The binder covers a surface of a BolA-like protein from Basidiomycota where a helix lies beside a strand. The helix presents a mixture of hydrophobic, polar and charged side chains, and the strand and nearby loops offer backbone groups for hydrogen bonding. The binder, an 86-residue minibinder, meets this surface with its third and fourth helices and the loop between them.

Target sequence: MPTTREDLEKAIHDSFRVSHLEIEDQSSGCGANYAIVLVSEDFEGKLSLAKHRMVNEALKEQISQMHAFSQKTFTPKQYEAYLAKGN

Starting binder sequence: SEQELYNLLVELFRLAKKAKSAKELRKGLKKAIKEKAPEMSKEMAKDIVDFIVELFEAGVNLEEDSIKMYAEQLKELLIQEAAEEN

This is the structural model for those sequences.
């Protein structure tokens, strides 16, 4: 059962308080490829790598069904700084 | 340098593709970091090892295009984390 965008979105909302979420479907003929930007207060006090590990653990079932998964994770403050740099 | 870090991370993910177990992988990663980047802090080395081992245990796809993607992502995270420690 391949992971859908809706399955991924639901899993994210079930695991995190979401301030902002982007899901990009990058799939091509090889299978499900998703990239996300996730902004959550739940990342407060966490270094960048710890945030990614939290997401990987929360979504491991969905990720195991994908061809590729990439992520960017931010607190709301970090996301504001990211946008200010023209990203 | 950033390119040197990327190249190291690609090599480390290739070890994950070949590893038989998480314990074997963890030991191989620590050895490779000590040999190729001995100046790296113990904290950063542990973060790299833990990240790669966790992806290995999750069963992620480790074909070459995925390895390059993960290496780029982890490189960016490590650069950002170093900036956060200032």
């Amino acid at each position: 059962m391949p992971t859908t965008r809706e399955d991924l979105e639901k899993a994210i909302h079930d695991s995190f308080r979401v301030s902002h979420l982007e899901i990009e479907d990058q799939s091509s003929g090889c299978g499900a490829n998703y990239a996300i930007v996730l902004v959550s207060e739940d990342f407060e006090g966490k270094l960048s790598l710890a945030k990614h590990r939290m997401v990987n653990e929360a979504l491991k079932e969905q990720i195991s069904q994908m061809h590729a998964f990439s992520q960017k994770t931010f607190t709301p403050k970090q996301y504001e700084a990211y946008l200010a740099k023209g990203n | 340098s950033e390119q040197e870090l990327y190249n190291l991370l690609v090599e480390l993910f290739r070890l994950a593709k070949k590893a038989k177990s998480a314990k074997e992988l963890r030991k191989g990663l620590k050895k490779a970091i000590k040999e190729k980047a001995p100046e790296m802090s113990k904290e950063m080395a542990k973060d790299i090892v833990d990240f790669i081992v966790e992806l290995f245990e999750a069963g992620v796809n480790l074909e070459e295009d995925s390895i390059k993607m993960y290496a780029e992502q982890l490189k960016e995270l490590l650069i950002q984390e170093a900036a956060e420690e200032n």

All structures and effects on binding described here are computed predictions, and none was measured in an experiment. Each variant is made from, and compared with, the best binder so far, called the parent sequence. Substitutions always refer to the binder.

## Variant 1: L77→Q/Q80→N

With L77→Q/Q80→N in helix 4, the binder is predicted to bind worse. In the parent sequence, L77 rests against target S48, L49 and H52, while Q80 touches S48 and hydrogen-bonds to it. The variant cannot be placed reliably on the target, so its contacts are unknown. Glutamine is more polar than leucine, and asparagine may be too short to reach the serine; either change could be responsible.

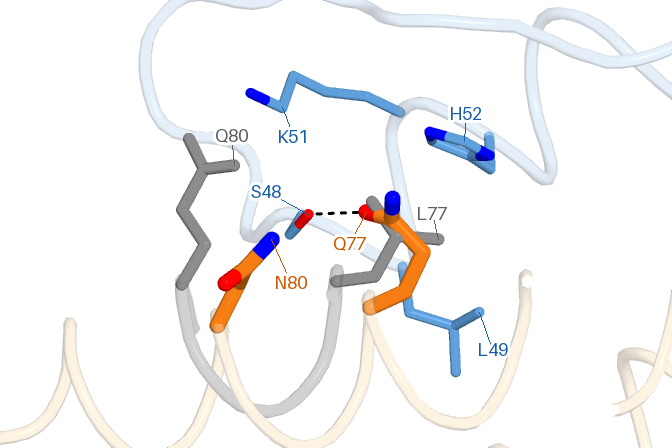
L77→Q/Q80→N is shown with old side chains in gray, new ones in orange, and target S48, L49, K51 and H52 in blue. In every panel, a dashed line is a polar contact in that particular model; the text counts only contacts that most of the models share.

## Variant 2: E54→Q

The helix 3 substitution E54→Q comes out ahead in the prediction. The glutamate forms a salt bridge with target R53, whereas the glutamine lies against that arginine and hydrogen-bonds to its backbone. Binder L55 and V60 also gain contacts, with target N56 and I63 respectively. A neutral amide may let this end of the helix settle more closely, repaying the lost charge pair. Q54 is carried forward.

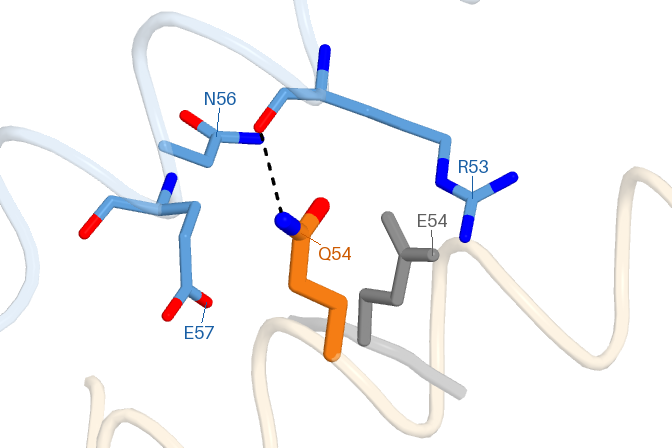
E54→Q is shown beside target R53, N56 and E57.

## Variant 3: L74→Q/L77→K

The pair L74→Q/L77→K makes the binder far less likely to bind, by the model. Binder L74 only grazes target L49, while L77, a turn further along helix 4, sits against target S48, L49 and H52. No dependable bound structure emerges for the variant. Replacing both leucines with polar residues may strip the hydrophobic cover from target L49 or disturb the binder's own packing, but their effects cannot be separated.

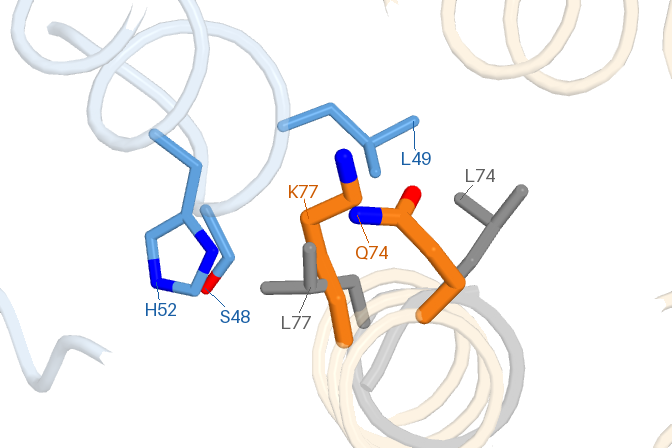
L74→Q/L77→K appears with target S48, L49 and H52.

## Variant 4: L55→P

L55→P is predicted to bind far worse. The leucine contacts target N56, and with proline in its place the model finds no convincing complex. Proline lacks the backbone amide hydrogen that a helix uses for hydrogen bonding, so distortion of helix 3 is a likelier cause than the lost contact.

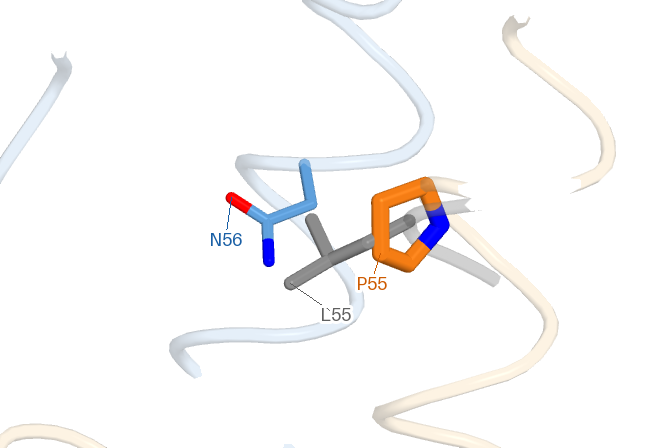
L55→P is drawn next to target N56.

## Variant 5: Q54→F

Q54→F leaves predicted binding about the same. The phenylalanine gives up glutamine's hold on target R53 and lies against target N56, E57 and K60. Meanwhile, binder L55 and V60 lose their contacts with target N56 and I63, and binder N61 loses its hydrogen bond to the backbone of target H67. The ring's new packing appears to offset these losses without exceeding them, and Q54 stays.

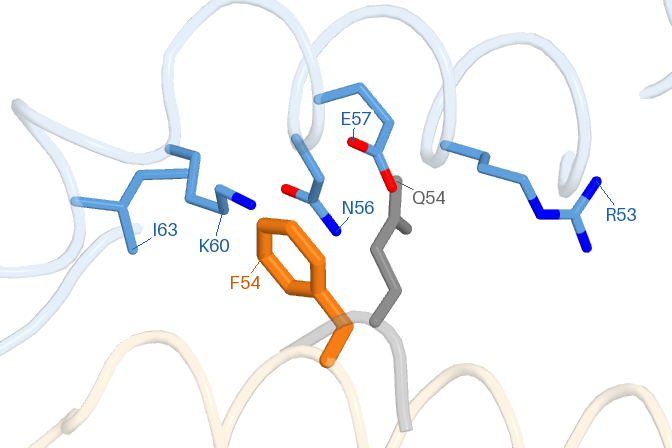
Q54→F is shown among target R53, N56, E57, K60 and I63.

## Variant 6: E84→L

Near the end of helix 4, E84→L comes out behind in the prediction. The glutamate touches target L47 and hydrogen-bonds to both the backbone and side chain of target S48. The variant's position on the target is uncertain, but a leucine side chain cannot form such bonds, which plausibly explains the setback.

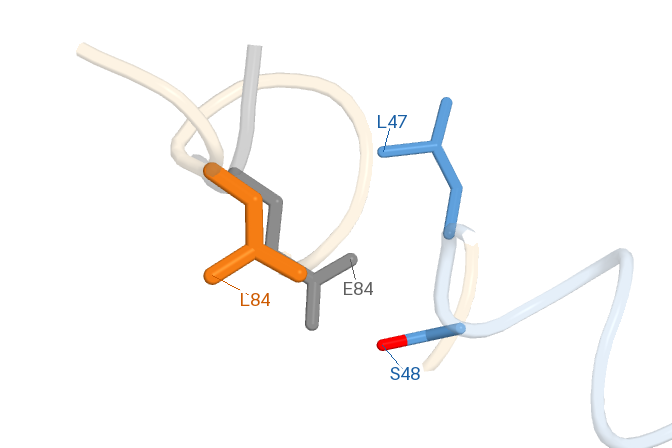
E84→L appears beside target L47 and S48.

## Variant 7: D50→G/Q73→N

A binder carrying D50→G/Q73→N is predicted to bind worse. Position 50 makes only marginal contact with target R53, before and after. At position 73, the shorter amide leaves target H52 and merely brushes target S70. Binder M69, L77 and E84 also lose their packing against target F69, L49 and L47, respectively. Reduced reach at 73 and a helix-loosening glycine at 50 could each contribute.

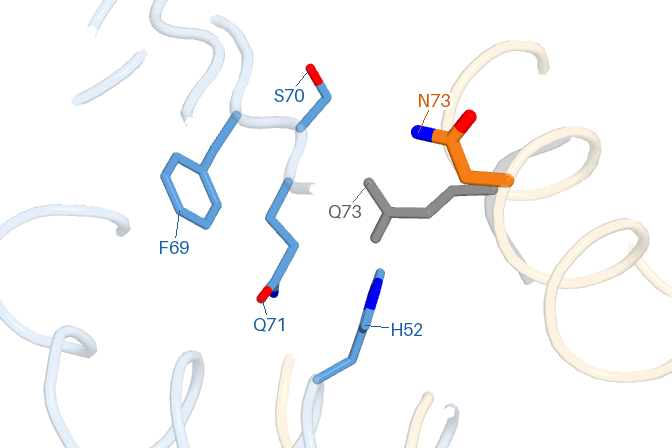
Q73→N is shown with target H52, F69, S70 and Q71.

## Variant 8: Q54→L

By the model, Q54→L is less likely to bind. Leucine cannot reproduce glutamine's hydrogen bond to the backbone of target R53, and no reliable arrangement of the complex is found. Phenylalanine also lacks that bond yet is tolerated, so the bond is not indispensable. Perhaps leucine is too small to supply the ring's compensating contacts.

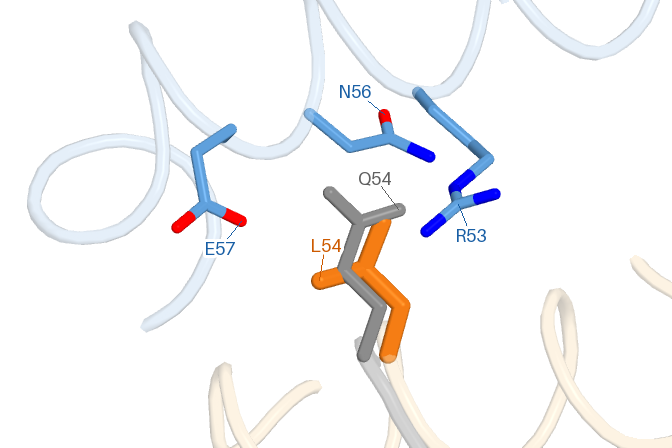
Q54→L is drawn near target R53, N56 and E57.

## Variant 9: E81→Q

E81→Q, in helix 4, is predicted to bind better. Both residues lie against target L47 and hydrogen-bond to the backbone of target L49, so the contacts do not explain the gain. One possibility is that a neutral amide is easier than a carboxylate to withdraw from water beside these leucines. Q81 joins Q54 in the parent sequence.

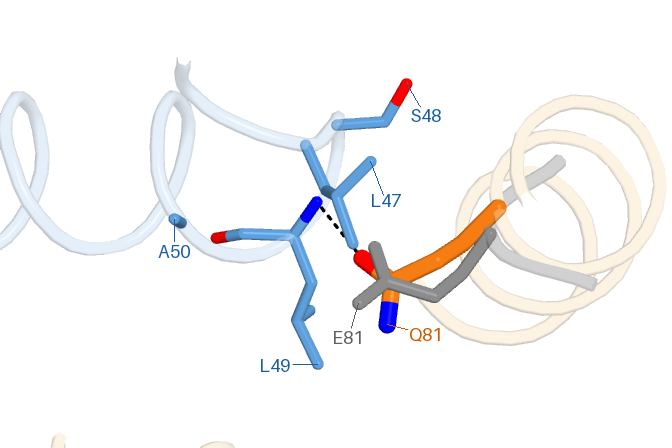
E81→Q appears with target L47, S48, L49 and A50.

## Variant 10: A58→I

A58→I comes out far ahead in the prediction. From the end of helix 3, alanine reaches only target K60, whereas isoleucine fits against target N56, K60, I63 and S64. The larger hydrophobic side chain probably fills space that the methyl group leaves empty, easily outweighing the lost contact between binder V60 and target I63. Even a charged residue such as lysine can line such a site, through its hydrocarbon stem. I58 is carried forward.

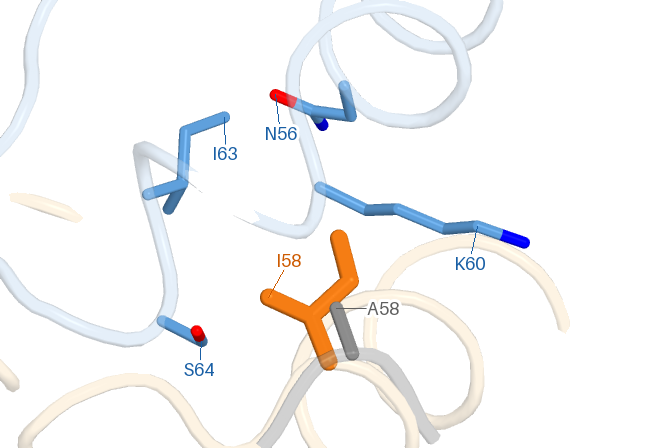
A58→I is shown among target N56, K60, I63 and S64.

## Variant 11: L55→K

With L55→K, the prediction is essentially unchanged. In the current parent sequence L55 only skims target N56, and the lysine hydrogen-bonds to it. Binder Q54 gains contact with the same asparagine and binder Y70 bonds to the backbone of target F69, but binder F51 parts from target R53. New hydrogen bonds may yield little when they replace bonds to water. L55 is retained, although this position evidently need not be hydrophobic.

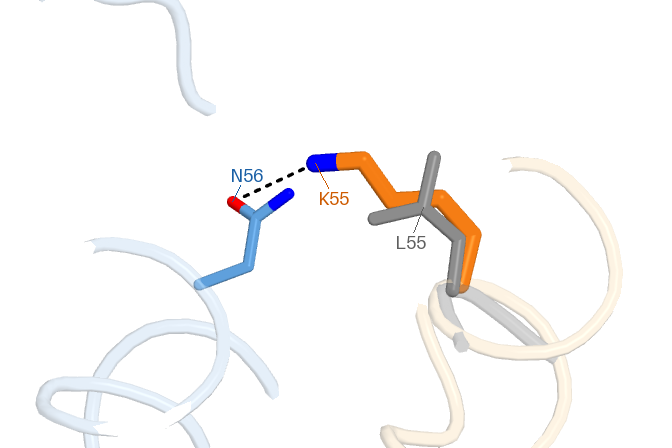
L55→K is drawn beside target N56.

## Variant 12: N61→G/E84→D

The combination N61→G/E84→D is predicted to bind worse. In the binder's loop, N61 rests on target H67 and hydrogen-bonds to its backbone and side chain; glycine keeps no lasting contact. Aspartate at 84 still bonds to the side chain of target S48 but no longer reaches its backbone or target L47. Binder F51, S66 and M69 also lose contacts with target R53, H67 and F69, respectively. Both ends of the interface seem to loosen, and neither substitution can be blamed alone.

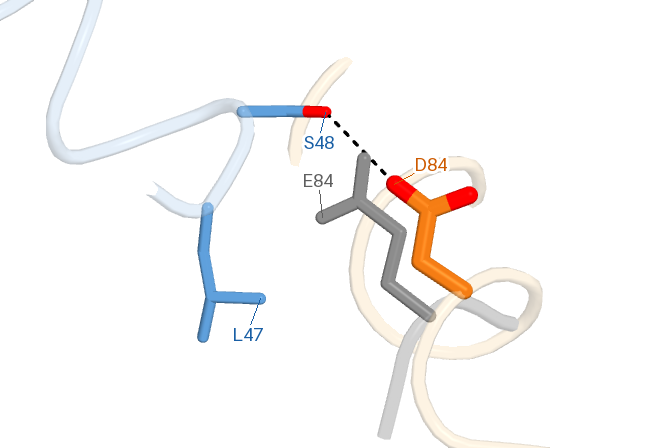
E84→D is shown with target L47 and S48.

## Variant 13: M69→G/E84→L

M69→G/E84→L falls behind the parent sequence in the prediction. Binder M69 lies on target A68 and F69, and binder E84 engages target L47 and S48, but neither replacement holds a steady contact. Binder Q73 shifts from target H52 to target F69 and S70, and binder E85 leaves target L47. Since E84→L is unfavorable by itself in an earlier parent sequence, this result does not establish how much the methionine matters.

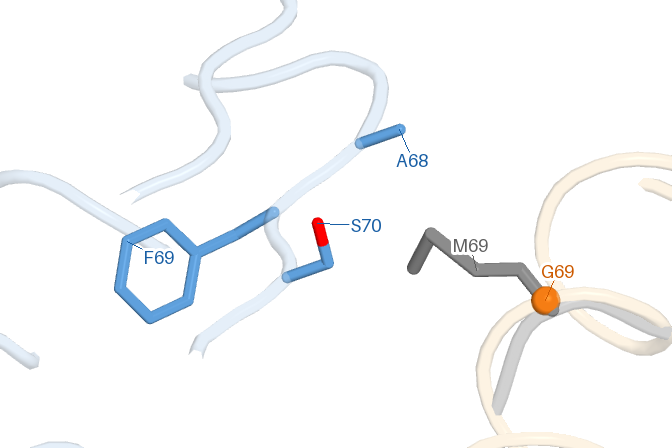
M69→G appears near target A68, F69 and S70.

## Variant 14: L77→E

The model rates L77→E about as likely to bind as the parent sequence. Glutamate preserves leucine's packing against target L49 and H52, presumably through its methylene groups, and hydrogen-bonds to target S48. Binder Q54, M69 and Q73 gain contacts with target N56, S70 and Q71, respectively, while binder E84 loses target L47 and its bond to the S48 side chain. L77 stays, but polarity at this position cannot by itself explain variants 1 and 3.

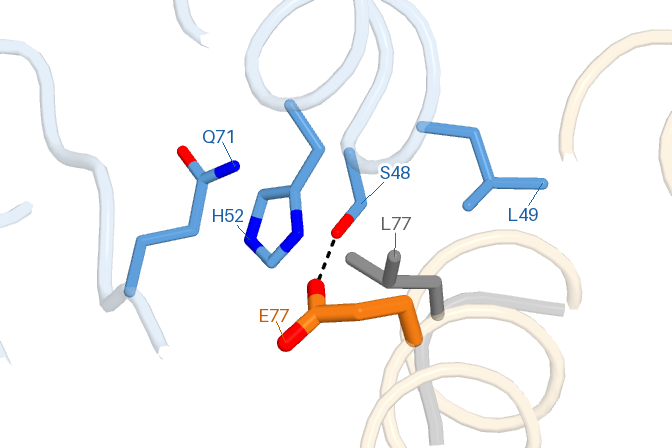
L77→E is shown with target S48, L49, H52 and Q71.

## Variant 15: Q81→I

After Q81→I, the binder is predicted to bind far worse. Isoleucine touches target L49 but gives up glutamine's hydrogen bond to that residue's backbone, and both position 81 and binder E85 lose contact with target L47. Although the neighboring leucines make the site look hydrophobic, the backbone there probably needs a polar partner.

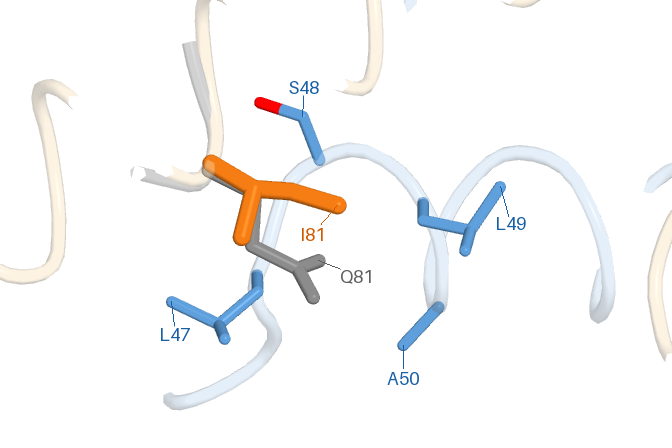
Q81→I is drawn with target L47, S48, L49 and A50.

## Variant 16: F51→Y/S66→I

Together, F51→Y/S66→I make the binder more likely to bind, by the model. Binder F51 lies against target L49 and R53; tyrosine lies against target H52 and R53 and adds a hydrogen bond to the histidine. At position 66, serine's bond to the backbone of target H67 gives way to glancing contact with target H67 and A68.

Elsewhere, binder Q54, Q73 and L74 gain contacts with target N56, Q71 and L49, respectively, while binder D65 and M69 lose theirs with target H67 and F69. The tyrosine hydroxyl is a plausible source of the gain, but no variant isolates it. Both substitutions are carried forward.

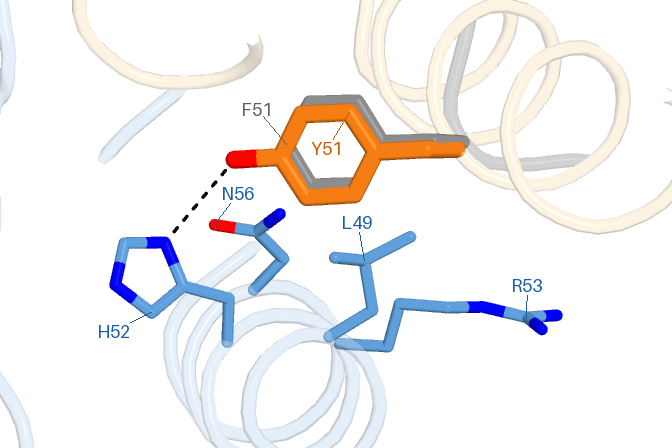
F51→Y is shown among target L49, H52, R53 and N56.

## Variant 17: Q81→Y

In the prediction, Q81→Y comes out behind. The ring maintains contact with target L47 but not the hydrogen bond to the backbone of target L49. Binder D47 and E85 also lose touch with target L49 and L47, respectively. Isoleucine and tyrosine differ greatly in shape, yet both forfeit the same bond, which strengthens the inference that it matters.

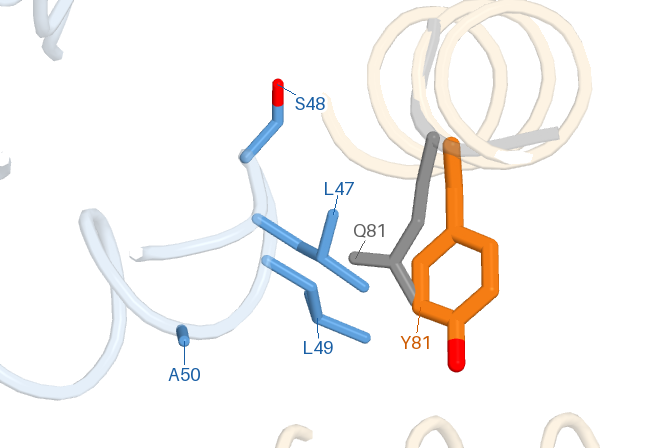
Q81→Y appears beside target L47, S48, L49 and A50.

## Variant 18: D47→E

D47→E makes no appreciable difference to predicted binding. The aspartate in helix 3 rests on target L49, and the longer glutamate only brushes it. This contact seems to contribute little, and the parent sequence keeps D47.

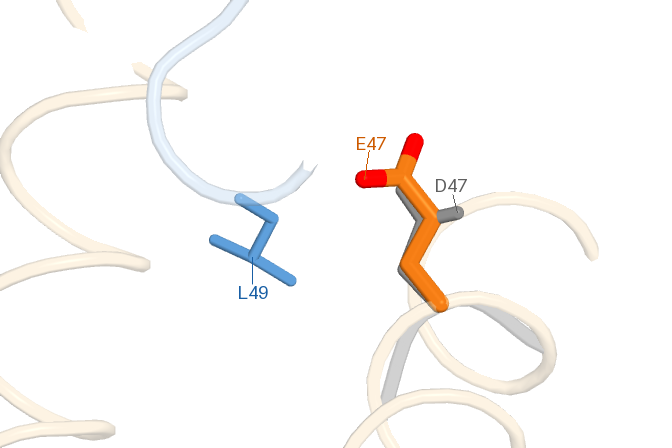
D47→E is drawn next to target L49.

## Variant 19: I66→V

I66→V comes out about level in the prediction. Valine sits more fully against target H67 and A68 than isoleucine does, and binder M69 regains contact with target F69. The added contacts bring no clear predicted benefit, so I66 remains.

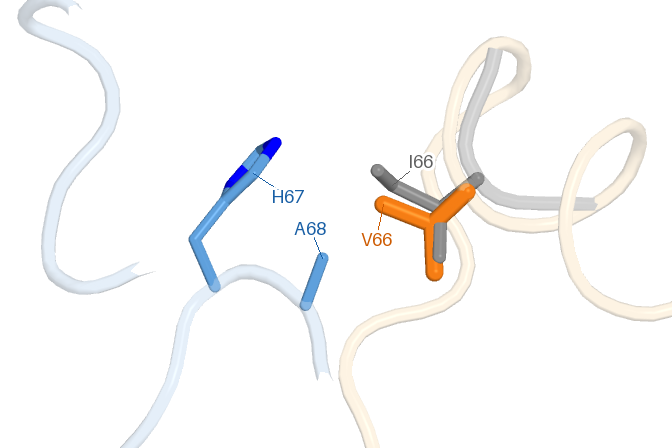
I66→V is shown with target H67 and A68.

## The resulting design

The best design of the series carries F51→Y/Q-for-E at position 54/A58→I/S66→I/E81→Q, the substitutions retained from variants 2, 9, 10 and 16. It is predicted to bind far better than the starting binder, and its interface is modelled with confidence.

Final binder sequence: SEQELYNLLVELFRLAKKAKSAKELRKGLKKAIKEKAPEMSKEMAKDIVDYIVQLFEIGVNLEEDIIKMYAEQLKELLIQQAAEEN

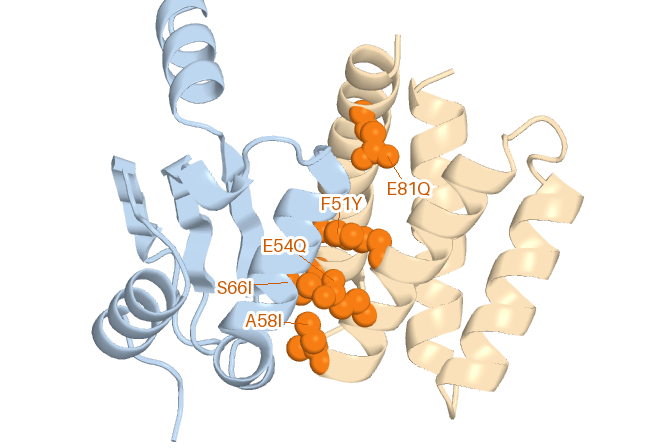
The whole complex is shown with the target in pale blue, the binder in pale orange, and side chains that differ from the start as orange spheres.

Along helix 3 of the binder, the predictions favor a substantial hydrophobic side chain at position 58, where isoleucine fits among target N56, K60, I63 and S64. Position 54 does better with glutamine than with glutamate or leucine, though phenylalanine is tolerated. Tyrosine at 51, facing target H52 and R53, is favored in combination with isoleucine at 66.

Along helix 4, the predictions favor polar side chains that reach the target's backbone: glutamine at 81 for target L49, and glutamate at 84 for target S48. Binder leucines 74, 77 and 78 cover target L49, although glutamate can serve at 77. Binder N61, Q73 and Q80, which meet target H67, H52 and S48, also appear worth keeping, on the weaker evidence of paired substitutions.

The changes to avoid, by the model, are proline within helix 3, polar replacements at 74 and 77 together, and hydrophobic or aromatic residues that remove the hydrogen bonds at 81 or 84. On this surface, added bulk is favored where it appears to fill open space, provided the target's backbone keeps its polar partners.